Predicted effects of mutations in a 91-residue minibinder against a DUF3299 domain-containing protein

The target was a DUF3299 domain-containing protein from Burkholderiales.

Target sequence: MKYFAAAALLATTAVFAQTAPGVGQGPGYHDPRSPFKPLEERSDIVSWKLLSQVTARAEKKKIIPTFPAAVQALDRKTVKVQGFMMPLEAGDKQQHFLLSSVPTTCSFCVPAGPEGLVEVRTKKPVRYTLEPVVVEGQLAVLNDDPYGLYYRVEDGSAVN
Starting binder sequence: QEFDFEKYRDELIELLRKNYPDLPDDILEMVLIYMEIAVAYAEEKGKDAEKFLKQMIDQLLQFIKREKNGGDYSPSKLFYVPLRFGIKKNR

The predicted pose of the binder on its target:
Amino acid sequence: MKYFAAAALLATTAVFAQTAPGVGQGPGYHDPRSPFKPLEERSDIVSWKLLSQVTARAEKKKIIPTFPAAVQALDRKTVKVQGFMMPLEAGDKQQHFLLSSVPTTCSFCVPAGPEGLVEVRTKKPVRYTLEPVVVEGQLAVLNDDPYGLYYRVEDGSAVN
Amino acid sequence: QEFDFEKYRDELIELLRKNYPDLPDDILEMVLIYMEIAVAYAEEKGKDAEKFLKQMIDQLLQFIKREKNGGDYSPSKLFYVPLRFGIKKNR
């Protein structure tokens, strides 16, 4: 004799399933209420749409990325990237900063994760600005960064 | 012996929830992940992991205080603190 008393209620268990996009788990969201204009697409600049295609899993003390081939192909190439400056130190002049796909001073925006960040080291100081900047330099696609970053630009210069 | 971040995890969660009672779980998780990563690398560099963690917690609390005093009380930027602190101190 078979009894199936529990099977009738399985359809009702999905009530809680809605989650917001994770903060730091994607390219972020530049909300239209932002006082900053969205980044312009330019054919000479590597897009955040491409850079954000990286996926990752967290393991104890590490973040392990997987990059699509198109992203891997940019490794060690001179590229232009654009974004909003996130200073690491206080001050008007910056040589080591993060570049974000979304404004970091926008209270409406959803912060980007590493797939929407580029660590930048420049040859000369760059004046801090709330407006987007374009940086040209050698891209490093980071497979084992100790801080879980995916992208770094070395020998960078602010350009137009 | 290897530093055990898990011993501090519950205390960190409690501290963050005390300062942000409605802190979204995804933000909390990102903060904890980046704190653990920064401490692990500091330890690999030969730094005192417990001291480094306490310094990072102090920076987090200072950030929270400034955001509350500024009237722009949004927890979404919290995970930038361990990310930036780790990069600044170890790179």

All structures, contacts and outcomes below were computed by a structure prediction model; nothing was measured, and whether any of these designs really binds is unknown.

The first step combined two binder mutations, E2→R and R84→W. E2, in the N-terminal loop, formed a salt bridge with target K61. R84, on helix 4, packed against target M86 and L88 and hydrogen-bonded to the backbone of P87. Together the mutations gave a large predicted loss, so the starting design remained the best design so far. R2 now placed a positive charge near K61, and W84 made only slight contact with P87 and L88. Repulsion between R2 and K61 probably contributed, though the pair does not show how much each mutation cost.

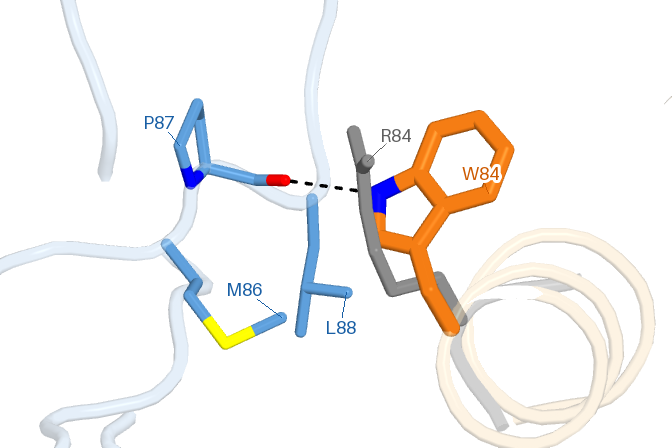
Close-up of R84→W, with the old side chain in gray, the new one in orange and target residues M86, P87 and L88 in blue. The close-ups each come from a single predicted structure, whose polar contacts are dashed; only those that persist from model to model count as bonds in the text.

Next came D26→Y and I33→Y, both on helix 2. In the starting design, D26 lightly touched target P21 and I33 lightly touched target I63. The double mutant was predicted to bind far worse and was dropped. Yet contacts had increased: Y26 packed against G22 and V23, Y33 packed against I63, and the binder's M30 reached V23. The contacts therefore do not explain the loss.

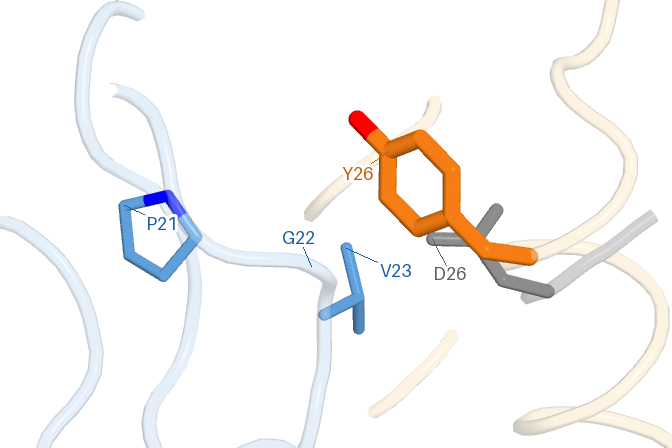
Close-up of D26→Y, showing target residues P21, G22 and V23.

In the third step, S76→E changed a loop residue that packed against target P111. This single mutation was predicted to be deleterious, by a plain margin, and the starting design was kept. E76 still packed against P111, and Y80 gained a hydrogen bond to the backbone of A112, while A40 lost its packing on K61. One possible reason is that a charged side chain suits the nonpolar surface of P111 less well than a small serine.

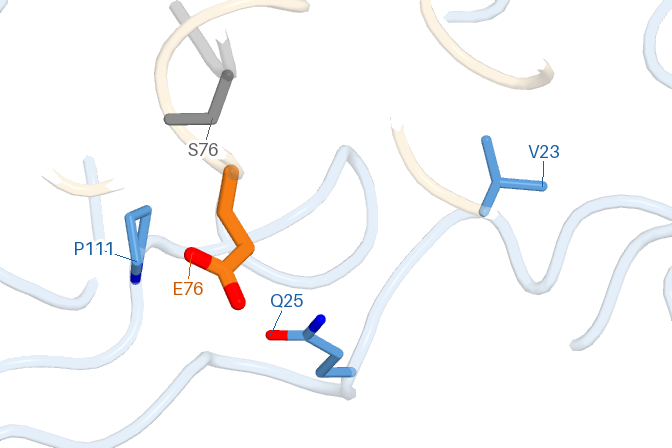
Close-up of S76→E, showing target residues V23, Q25 and P111.

Y34→F on helix 2 was then paired with R84→A on helix 4. Y34 packed against target I63 and P114; R84 had the same contacts with M86, L88 and the P87 backbone as before. The result was a large predicted loss, and the best design so far did not change. F34 kept no steady target contact, A84 only brushed L88, and A40 lost its packing on K61, although K77 gained packing on T105. Alanine lacks arginine's length and charge, which may account for part of the loss; the share due to Y34→F remains unresolved.

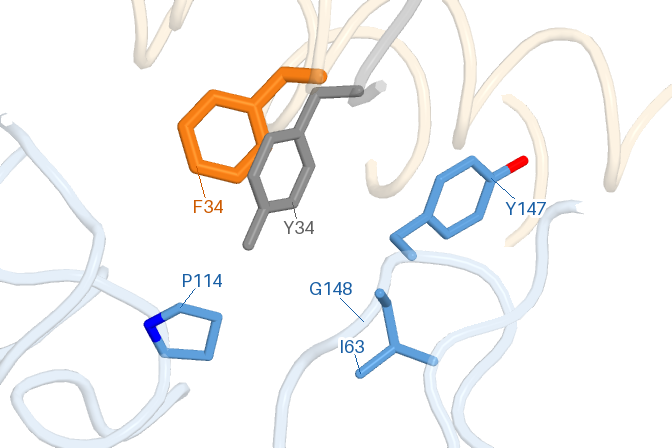
Close-up of Y34→F, showing target residues I63, P114, Y147 and G148.

The fifth step tested I27→T alone. I27, on helix 2, packed against target V23. Here the model gave a predicted gain, and the T27 design became the best design so far. The contacts offer no explanation: T27 touched V23 only lightly, and R91 lost its packing on Y147.

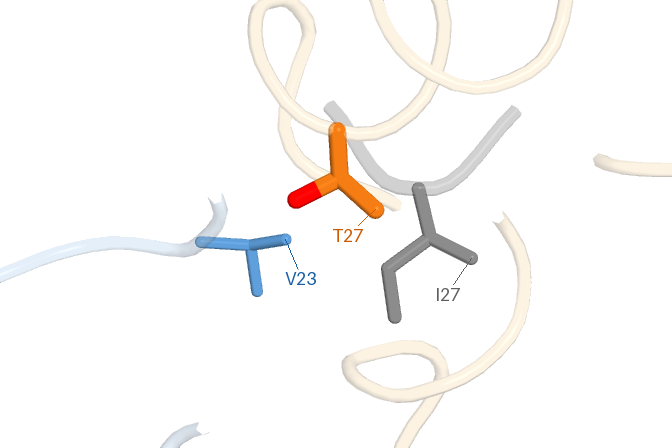
Close-up of I27→T, showing target residue V23.

Two mutations were added to that design next: I37→T on helix 2 and D72→Y in a loop. I37 packed against target K61, I63 and Y147, while D72 lightly touched S107. The pair was predicted to be strongly deleterious, and the T27 design was retained. T37 packed only on Y147; Y72 gained packing on S107, and R91 packed on Y147 again. The shorter, more polar threonine probably filled the space beside I63 less well, but the effect of D72→Y was not isolated.

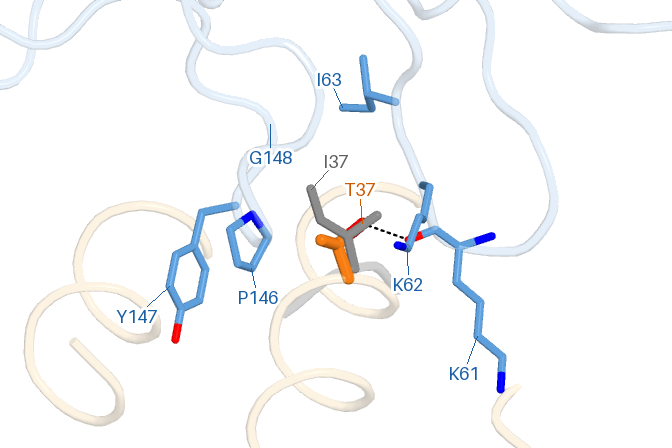
Close-up of I37→T, showing target residues K61, K62, I63, P146, Y147 and G148.

Y80→H followed, on helix 4. Y80 packed against target M86, T104 and P111. The histidine variant was predicted to bind far worse, leaving the T27 design in place. The binder also settled into a different pose, with H80 packing on T105 and Y128 and hydrogen-bonding to Y128. Histidine is aromatic too, but it is smaller than tyrosine and may not hold the original contacts.

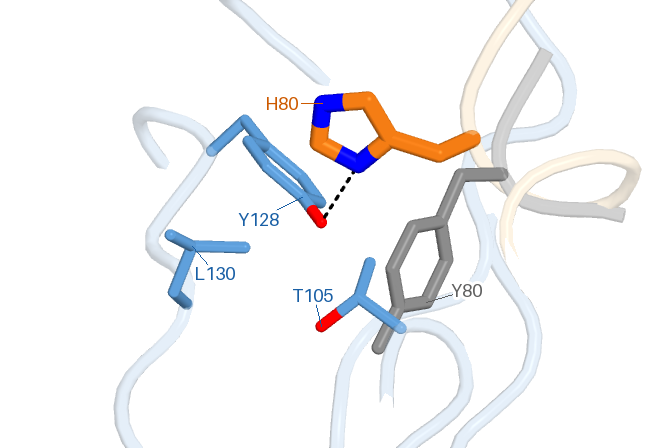
Close-up of Y80→H, with the old binder laid onto the new pose and target residues T105, Y128 and L130 shown.

The eighth step changed two helix 1 residues, E6→D and L12→I, neither of which had steady contact with the target. A predicted gain resulted, and both mutations joined T27 in the best design so far. D6 and I12 made no steady target contact either, so the interface does not account for the improvement, nor can it be assigned to one of the two.

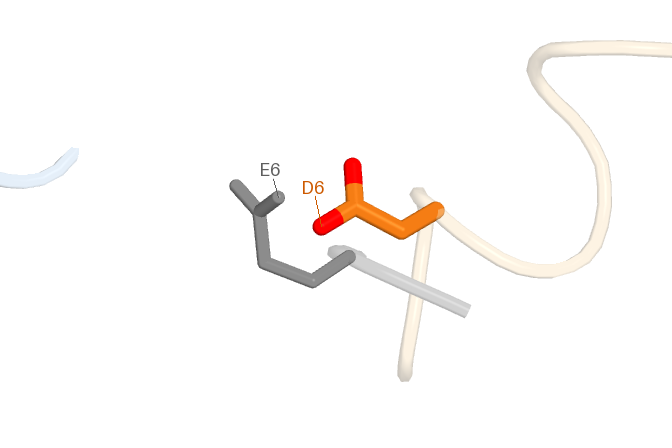
Close-up of E6→D, where no target residue is close enough to be drawn.

M30→D on helix 2 and L83→I on helix 4 were tried together. M30 packed against target G24 and Q25. L83 packed against M86, L98, L117 and Y147, and its backbone hydrogen-bonded to Y147. The loss predicted for this pair was large, and the design was rejected. The model could no longer place the binder with confidence, so no new contacts can be described. Replacing a large nonpolar methionine with a charged aspartate is the more drastic change, but the blame cannot be divided.

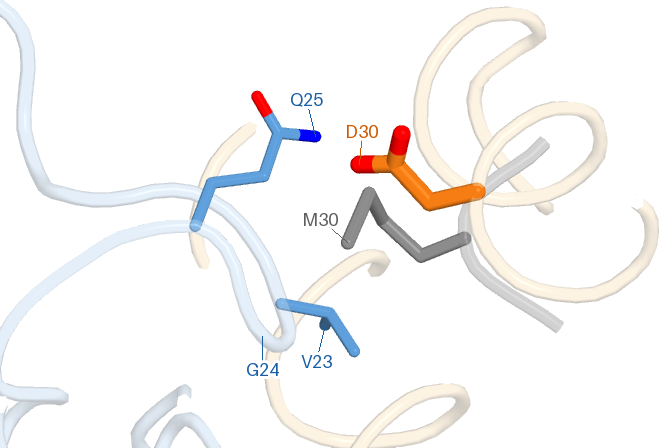
Close-up of M30→D, with the variant laid onto the earlier design's pose and target residues V23, G24 and Q25 shown.

Position 80 was revisited with Y80→P, again replacing the tyrosine that packed on target M86, T104 and P111. Proline was predicted to be highly deleterious, and Y80 stayed. The binder's placement became uncertain, so the new contacts cannot be read. Proline lacks tyrosine's large aromatic side chain and also tends to disrupt helices, either of which could have contributed.

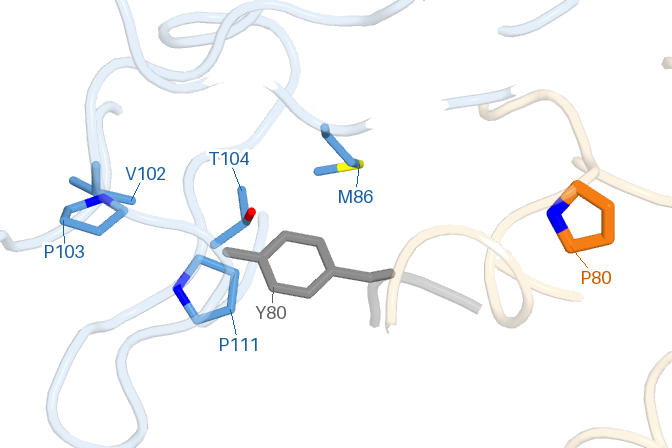
Close-up of Y80→P, with the variant laid onto the earlier design's pose and target residues M86, V102, P103, T104 and P111 shown.

The next pair, K77→R and L83→E, also lay on helix 4. K77 made light contact with target T104, T105, C106 and S107, while L83 had the packing and backbone hydrogen bond described above. The double mutant was predicted to bind far worse, so the best design so far was unchanged. Once more the model gave no reliable placement. A likely contributor is the negative charge of E83, poorly suited to a site lined by M86, L98 and L117; K77→R at least preserved the positive charge.

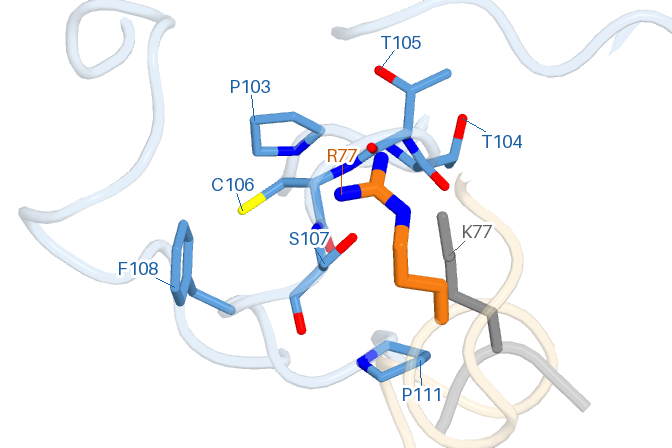
Close-up of K77→R, with the variant laid onto the earlier design's pose and target residues P103, T104, T105, C106, S107, F108 and P111 shown.

Y80→S was the third substitution at this helix 4 position, where tyrosine still packed on target M86, T104 and P111. It brought another large predicted loss and was not kept. The pose shifted, and S80 made only slight contact with P87, T105 and Y128. Serine is far too small to replace the tyrosine ring, a plausible reason for the result.

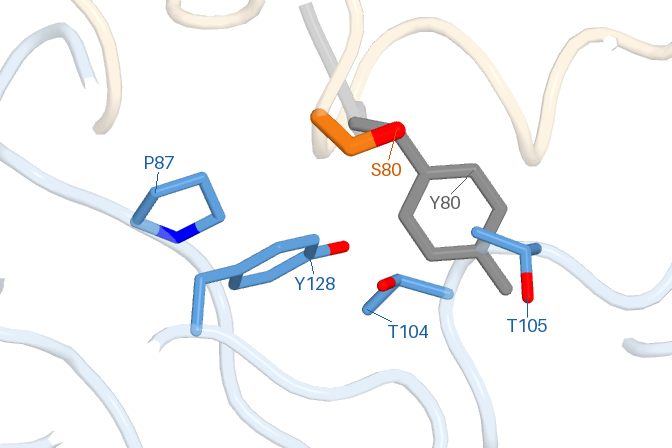
Close-up of Y80→S, with the old binder laid onto the new pose and target residues P87, T104, T105 and Y128 shown.

On helix 2, D26→S was combined with E36→R. D26 lightly touched target G22, V23 and Q25, and E36 lightly touched K61. Together they were predicted to be strongly deleterious, and neither was adopted. The binder took a different pose in which S26 grazed V110, P111 and G113, and R36 packed on Y147. Exchanging an acid for a base near K61 probably removed a favorable attraction, though D26→S may also have mattered.

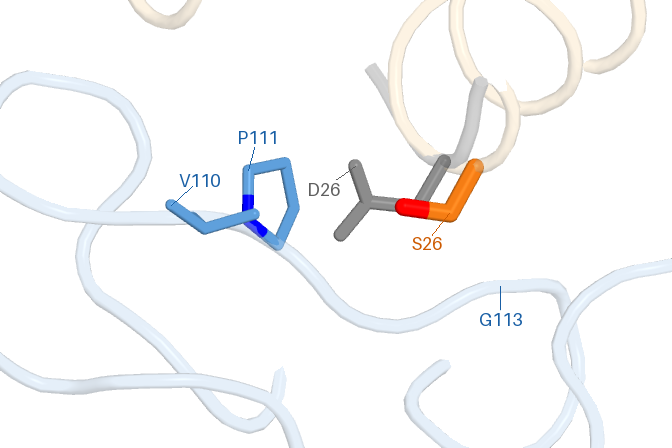
Close-up of D26→S, with the old binder laid onto the new pose and target residues V110, P111 and G113 shown.

G86→A and K88→R were introduced together on helix 4. G86 lightly touched target Y147, and K88 lightly touched target L88. This pair was predicted to be beneficial, and the design carrying it became the best so far. A86 packed on Y147 and R88 on L88. On helix 2, I33 gained packing on A58 and I63, and Y34 gained a hydrogen bond to the backbone of G148, although Y34 lost packing on Y147, T27 on V23 and M30 on Q25. The added methyl group of alanine and the longer arginine may have improved the fit, but their contributions were not separated.

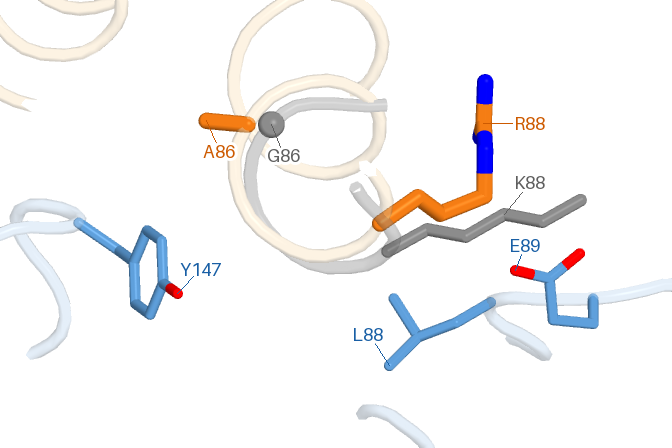
Close-up of G86→A and K88→R, showing target residues L88, E89 and Y147.

The last step paired Y41→R on helix 2 with S74→M in a loop. Y41 packed against target P146 and Y147; S74 had no steady target contact. A large loss was predicted, and the previous design was kept. R41 still packed on P146 and Y147 and added hydrogen bonds to the backbone of K61 and P146, while M74 lightly touched several residues from C106 to P111. M30, I37 and N90 also gained packing. Against this, L83 lost its packing on Y147 and R91 its salt bridge with E89, which may partly explain the result.

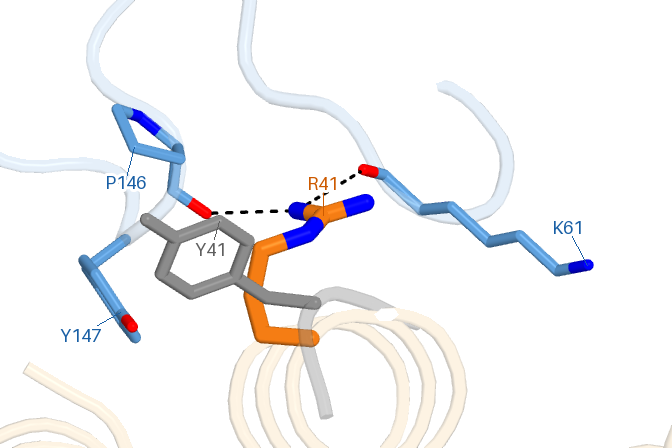
Close-up of Y41→R, showing target residues K61, P146 and Y147.

The overall best design therefore carried E6→D, L12→I, I27→T, G86→A and K88→R, and was predicted to bind far better than the starting design.

Final binder sequence: QEFDFDKYRDEIIELLRKNYPDLPDDTLEMVLIYMEIAVAYAEEKGKDAEKFLKQMIDQLLQFIKREKNGGDYSPSKLFYVPLRFAIRKNR

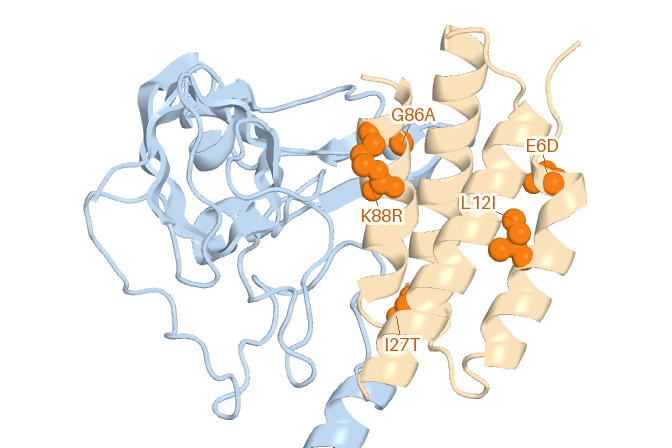
The whole final complex, with the target in pale blue, the binder in pale orange and the side chains that differ from the start as orange spheres.

For this target, the predictions favor a two-helix interface. On helix 4, position 80 has the clearest requirement: tyrosine, packed on target M86, T104, P111 and L117, outperformed histidine, proline and serine in single tests. Nearby, the predictions favor leucine at 83, against L98, Y147 and L149, and arginine at 84, against M86, L88 and the P87 backbone; every replacement there fared far worse, but always alongside another mutation. Alanine at 86 and arginine at 88 were favored as a pair.

On helix 2, the favored design keeps I33, Y34, I37 and Y41 against a surface that includes I63, P114, P146 and Y147, though changes at these positions were never tested alone. Threonine was preferred to isoleucine at 27, despite weaker contact with V23. Acidic side chains suit the lysines at target positions 60 and 61: in the final model D6 and E2 form salt bridges with K60 and K61, and E36 packs on K61. The predictions advise against placing positive charge at 2 or 36, with some doubt because both tests were paired, and against glutamate in place of serine at 76, beside P111.